The target was a nuclear transport factor 2 family protein from Sphingobacteriaceae.

Target sequence: MDAAVTTYIDALNYGKIKGLSAVLDQDLKFTVSQGQTILNYNKTQMIESLKAQENIVQNCKTDYTMIESNPGQAIAKVTMKYDGFSKVNFVTLSNTSKGWKITNISSSYN

Starting nanobody, numbered sequentially along the chain: EVQLVESGGGLVQAGGSLRLSCVASGITDDSNRLAWYRQPPGNERDWVATIFRTYIRYADSVKGRFTVSRDNAKNTLYLQMNSLEPEDTATYYCWDDFRLIWGQGTLVTVSS

The predicted pose of the binder on its target:
Amino acid sequence: MDAAVTTYIDALNYGKIKGLSAVLDQDLKFTVSQGQTILNYNKTQMIESLKAQENIVQNCKTDYTMIESNPGQAIAKVTMKYDGFSKVNFVTLSNTSKGWKITNISSSYN
Amino acid sequence: EVQLVESGGGLVQAGGSLRLSCVASGITDDSNRLAWYRQPPGNERDWVATIFRTYIRYADSVKGRFTVSRDNAKNTLYLQMNSLEPEDTATYYCWDDFRLIWGQGTLVTVSS
């Protein structure tokens, strides 16, 4: 599961999108909230968003913690800290026969 | 719904300047990561600059020559392009990372 989270973080921070599709579940739900607005995207839309930022290095400090974990499921909190604000991503993972897959991402700005 | 409309493109001689505008509806003053991209003729789309709140970044090829800014009262993103070179010739696109939308583009041609 660390490999799936690290793959996602590399896509966020460095625009390294190679291998990202393999760690995302086909039915991924990606939710972005900002103020009073909530938008939902599928796997294809998320990958296209990250392709727009391919190889662009983010100038932020990123950490993550596993806030829930059991043999079949995990939740990671990924925080990107910029000067004066943060982007927070809650990442839900499931352990499948093909390894750990990301099934949900909820992103917001603080 | 939300649209991005670029304008300000045109023909300019090398060493000249242009200011591009991207007008957006429904974008709040602190909410969206907005960016400029450009697509040179026959090439892939390249990142130029990004602005989100106080976070501003530029591609190495345009640092010191291009400045991005935002007027939230007008929901407008600007790209001030100075010291233009023929290699800056491209269609320039506005991108909204929150809504995942592109503008239609505005053509900039820099002649020698």

All structures and binding outcomes were predicted from modeled interfaces, and none was measured.

The first candidate carried R33F and F98G. Binder Arg33 had grazed target Gln53, Gln58, Tyr82 and Tyr109, while Phe98 lay against target Val32, Ser33, Gln34, Thr37 and Leu39. The candidate roughly matched the starting design in silico and was not kept. Phe33 met target Tyr109, Gly98 retained only a backbone hydrogen bond to target Tyr41, and a shifted pose gave binder Asp97 a salt bridge with target Lys87. Gains and losses probably cancelled.

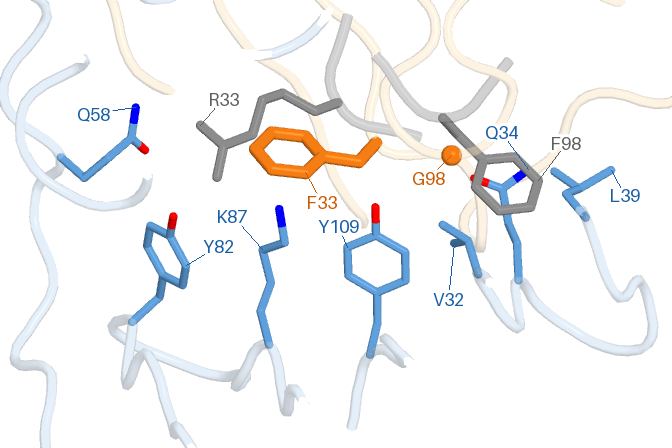
F98G and R33F near target Val32, Leu39, Lys87 and Tyr109, with old side chains gray, new ones orange and target residues blue. Each close-up shows one of several predicted models, with close polar atoms joined by dashes; the text follows the consensus of the predictions, so the two can differ.

The next candidate combined S31D, F52K and L100M. Binder Ser31 had brushed target Gln34, Phe52 rested on target Phe85 and Tyr109, and Leu100 touched target Tyr41, Gln45 and Ser49. It outperformed the starting design in silico and became the parent sequence. Asp31 remained peripheral, Lys52 preserved the packing while hydrogen-bonding to target Gln34, and Met100 additionally reached target Phe30. The reach of these two flexible side chains may have helped, although neither was tested alone.

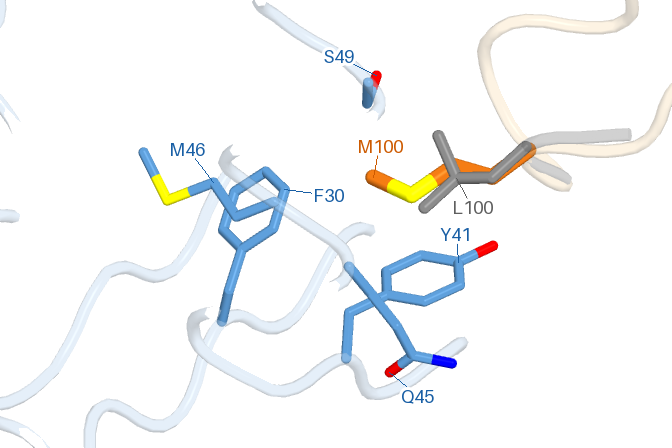
L100M beside target Phe30, Tyr41, Gln45 and Ser49.

K52Q, T54N and Y55W altered CDR2. Binder Lys52 had engaged target Gln34, Phe85 and Tyr109, and Thr54 had bonded to the target's Asp83 backbone. Tyr55 had contacted target Asn59, Tyr82 and Phe85. This candidate was expected to be a much weaker binder. The pose moved and the new residues made faint contact at most, suggesting that the loop had lost its hold on the target's aromatic patch.

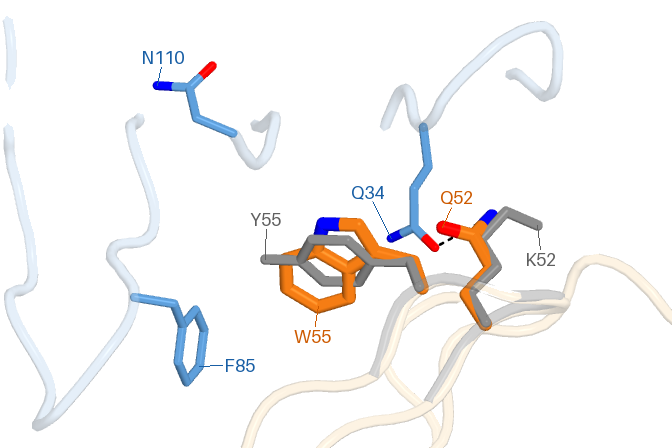
Y55W and K52Q near target Gln34, Phe85 and Asn110, with the old binder overlaid on the new pose.

R53G and F98Y replaced binder Arg53, which touched target Gly84 and Phe85, and Phe98, which covered the target surface around Val32 and Leu39. In silico, the pair underperformed by a wide margin. No reliable pose emerged, so contacts could not explain the loss.

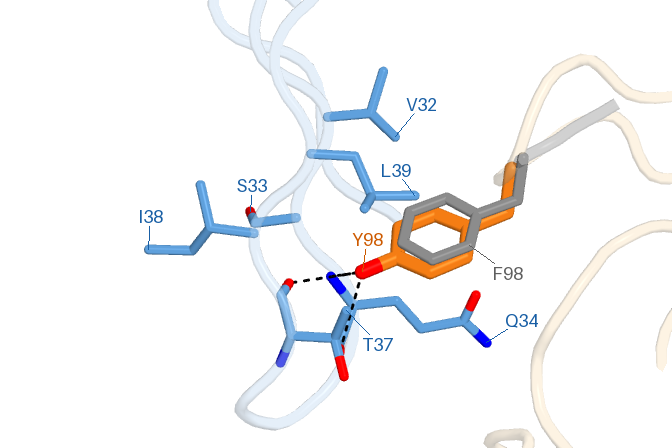
F98Y beside target Val32, Gln34, Thr37 and Leu39.

The fifth candidate introduced D29T, K52Y and R53K. Binder Asp29 had no stable partner, whereas Lys52 and Arg53 hydrogen-bonded to target Gln34 and Gly84, respectively, and both touched target Phe85. A weaker binder than the parent sequence was predicted. Tyr52 still lay against target Phe85 and Tyr109, but those hydrogen bonds disappeared and binder Phe98 lost part of its packing. Any of these losses could have contributed.

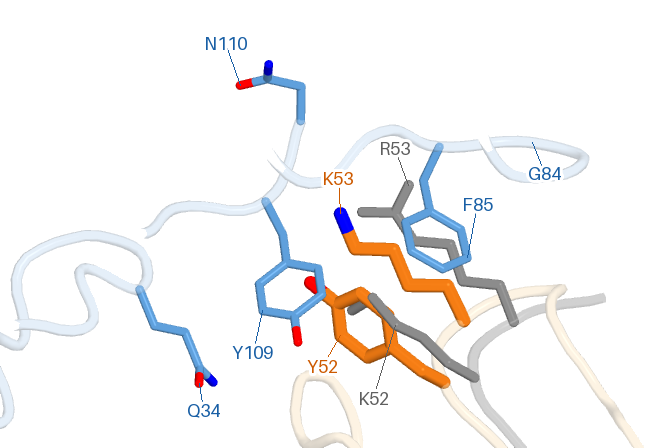
K52Y and R53K near target Gln34, Gly84, Phe85 and Tyr109.

R53Y, Y55W and R99S came next. Binder Arg53 and Tyr55 had bonded to the target backbone at Gly84 and Asn59, and Arg99 had contacted target Leu39 and Tyr41. The candidate greatly underperformed in silico. Its placement was uncertain, leaving the responsible mutation unidentified.

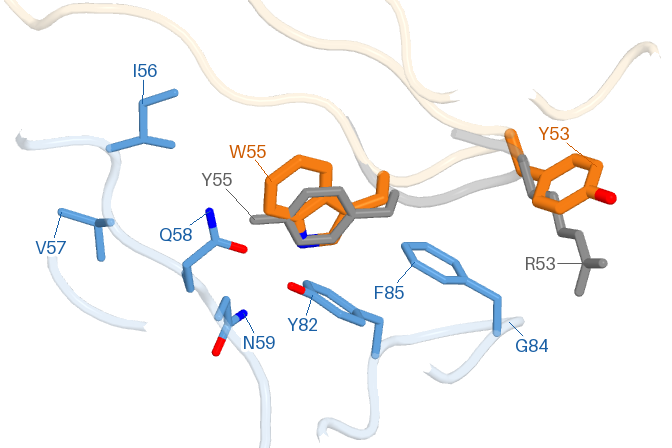
Y55W and R53Y near target Asn59, Tyr82, Gly84 and Phe85.

Another candidate paired Y55H with the reversion M100L. Binder Tyr55 had rested on target Asn59, Tyr82 and Phe85, and Met100 on target Phe30, Tyr41, Gln45 and Ser49. Much weaker binding was expected. Without a dependable pose, no structural cause could be assigned.

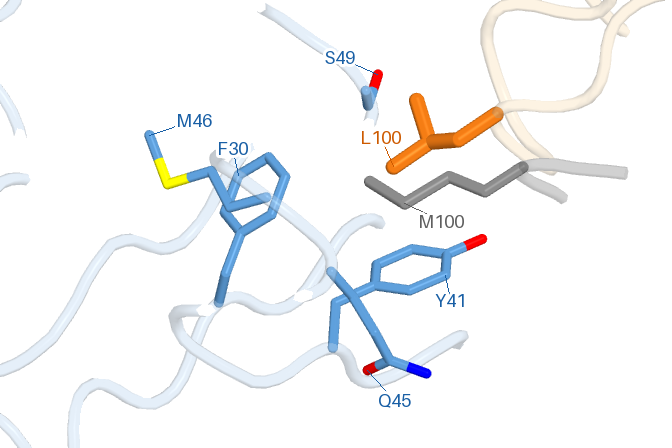
M100L beside target Phe30, Tyr41, Gln45 and Ser49.

D31L and K52S changed binder Asp31, which skimmed target Gln34, and Lys52, which bonded to that residue and lay across target Phe85 and Tyr109. The result fell far below the parent sequence in silico. The complex could not be modeled with confidence, though serine was plausibly too short to replace the lysine's packing.

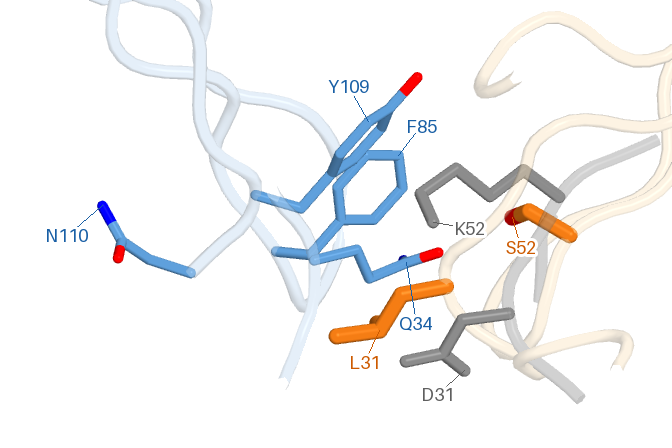
D31L and K52S near target Gln34, Phe85 and Tyr109.

The ninth candidate joined D29T to F98G. Binder Asp29 lacked lasting contacts, while the Phe98 ring covered target Val32 through Gln34, Thr37 and Leu39. It was expected to be a far weaker binder, and its pose was unresolved. Removing the ring may have been costly with nothing in this background to compensate.

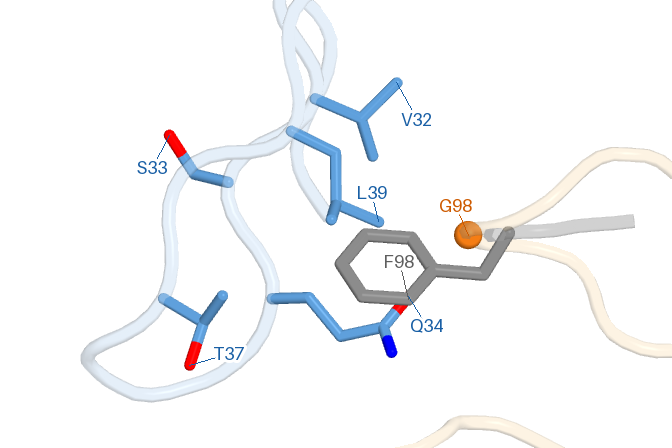
F98G beside target Val32, Gln34, Thr37 and Leu39.

R33F and R57S removed two binder arginines. In the parent sequence, Arg33 hydrogen-bonded to target Gln58 and Tyr82, and Arg57 contacted target Val57 and Asn59. This candidate outperformed in silico, and both mutations were carried forward. Phe33 settled against target Tyr82, Phe85 and Tyr109, whereas Ser57 had no consistent partner. A nonpolar ring probably suited this aromatic cluster better than a charged group, but the two effects were not separated.

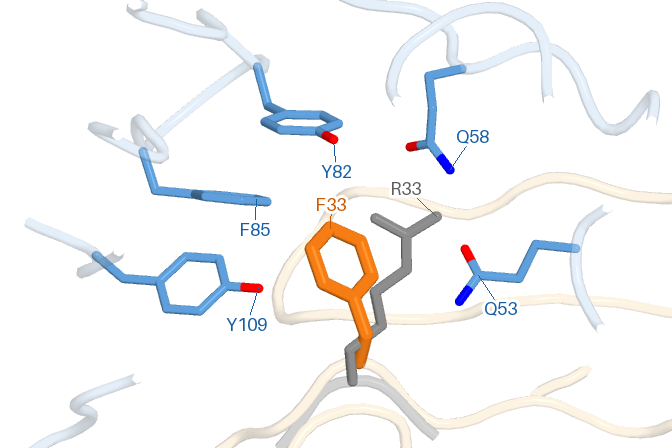
R33F among target Gln58, Tyr82, Phe85 and Tyr109.

In CDR3, D97P and R99S replaced Asp97, a hydrogen-bond partner of target Gln53, and Arg99, which touched target Leu39 and Tyr41. The candidate underperformed the new parent sequence sharply in silico. Pro97 made no stable contact, Ser99 only grazed the target, and binder Lys52 and Tyr55 lost hydrogen bonds. Proline lacks aspartate's polar group and may also have distorted the loop.

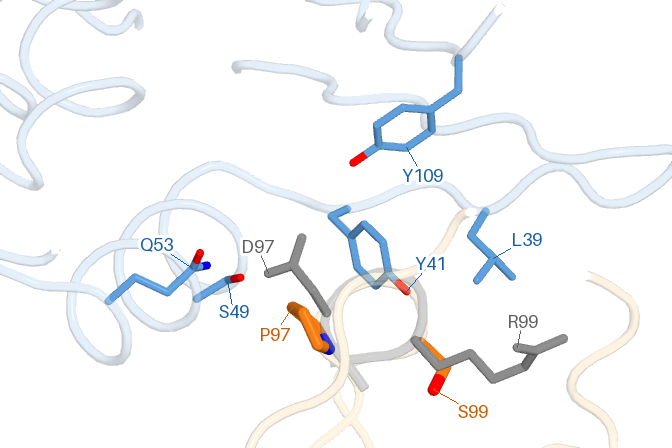
R99S and D97P near target Leu39, Tyr41 and Gln53.

Y55H was then tested alone. Binder Tyr55 had bonded to the target's Asn59 backbone and leaned on its Tyr82 and Phe85. The candidate was expected to be a stronger binder and became the parent sequence. In a shifted pose, His55 bonded to the target's Gly84 backbone, while binder Arg45, Trp47 and Thr50 met target Ile56, Asn59 and Phe85, respectively. The smaller ring may have allowed this reseating. Its earlier failure had come alongside Arg33, Arg57 and Leu100, so the benefit apparently depended on context.

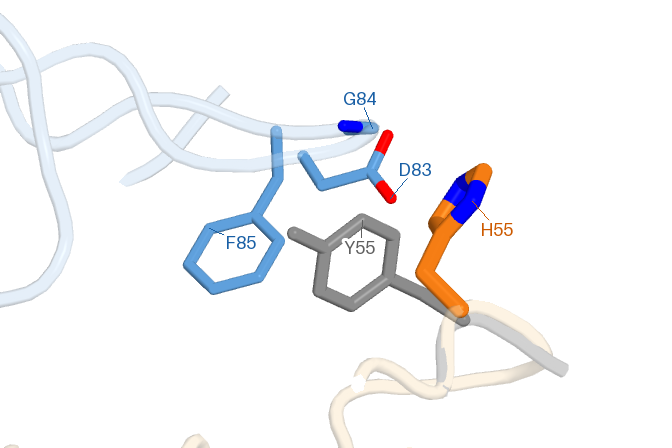
Y55H near target Asp83, Gly84 and Phe85, with the old binder overlaid on the new pose.

F33Y and F98P followed. Binder Phe33 had occupied the target's Tyr82, Phe85 and Tyr109 cluster, and Phe98, besides its ring contacts, now formed a backbone hydrogen bond with target Tyr109. Predicted binding was much weaker, with no trustworthy pose. Proline's missing amide hydrogen or a poorly accommodated tyrosine hydroxyl could have been responsible.

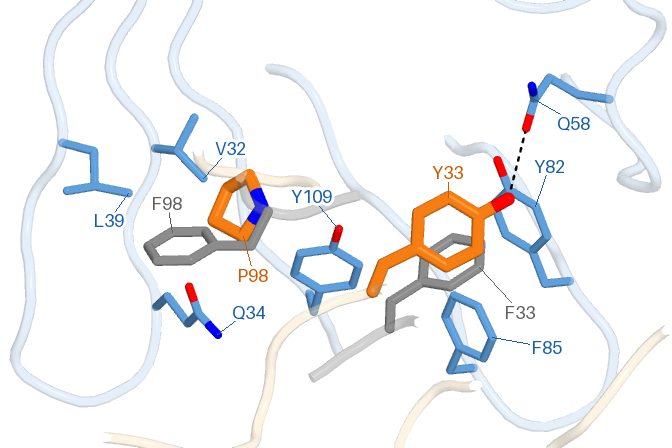
F98P and F33Y near target Val32, Tyr82, Phe85 and Tyr109.

A further candidate combined K52Y and F98G. Binder Lys52 had rested on target Phe85 and Tyr109, no longer bonding to Gln34, and Phe98 still covered the surface around target Val32. It outperformed in silico and replaced the parent sequence. Tyr52 kept the lysine's partners, the Gly98 backbone bonded to target Tyr41 and Tyr109, and binder Asp31 and His55 gained packing against target Gly35 and Phe85. Glycine may have let the loop settle more closely. Both candidates that tolerated it also contained Phe33.

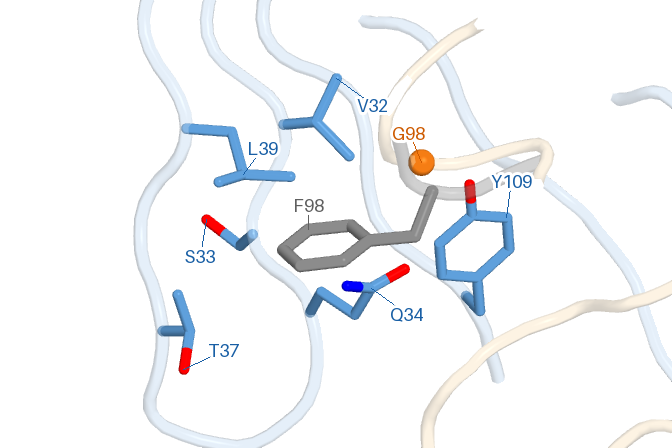
F98G beside target Val32, Gln34, Leu39 and Tyr109.

Y52F removed the hydroxyl from binder Tyr52, which lay against target Phe85 and Tyr109. Expected binding was essentially unchanged, and the parent sequence was retained. Phe52 made the same contacts, implying that the hydroxyl contributed little.

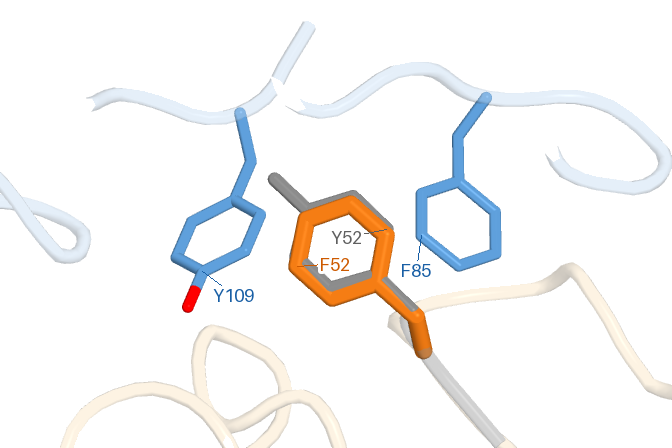
Y52F beside target Phe85 and Tyr109.

Y52S removed the ring through which the same binder residue touched target Phe85 and Tyr109. This candidate underperformed heavily in silico. Ser52 made no persistent contact, and binder Phe33 lost its packing against target Tyr82. The position seemed to need enough nonpolar surface to reach the target's rings.

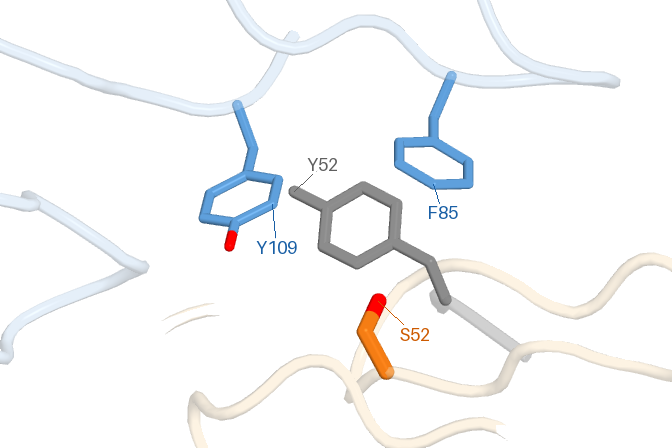
Y52S beside target Phe85 and Tyr109.

The best design was the fourteenth candidate, which differed from the start by S31D, R33F, F52Y, Y55H, R57S, F98G and L100M. It was expected to be a much stronger binder than the starting nanobody, and its interface was modeled with confidence.

Final sequence: EVQLVESGGGLVQAGGSLRLSCVASGITDDDNFLAWYRQPPGNERDWVATIYRTHISYADSVKGRFTVSRDNAKNTLYLQMNSLEPEDTATYYCWDDGRMIWGQGTLVTVSS

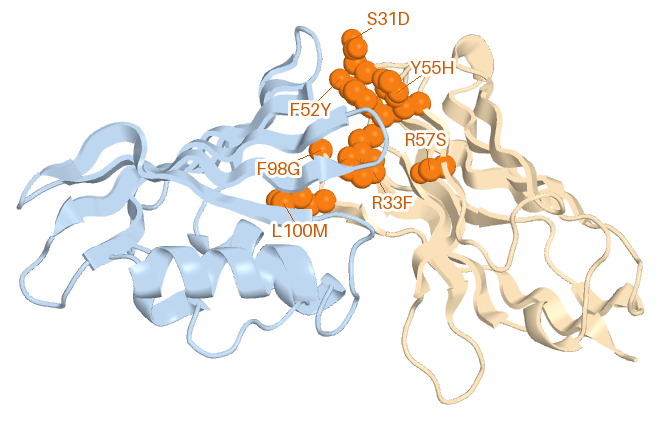
The whole final complex, with the target pale blue, the binder pale orange and side chains that differ from the start as orange spheres.

Overall, the predictions favored covering target Tyr82, Phe85 and Tyr109 with phenylalanine at binder position 33 and tyrosine or phenylalanine at 52, where lysine had also packed. In that setting they preferred histidine at 55, bonded to the target's Gly84 backbone. The favored CDR3 paired Asp97 with target Lys87, offered the Gly98 backbone to target Tyr41 and Tyr109, and extended a flexible, nonpolar Met100 to target Phe30. Framework residues Tyr37, Arg45, Trp47 and Trp102 completed the interface along target Ala52, Gln53, Ile56 and Asn59.

The predictions most directly disfavored a short polar side chain at binder position 52. Candidates with tryptophan at 55, proline at 97 or 98, or a replacement for Arg53 or Arg99 also fared poorly, although each of those changes was accompanied by other mutations.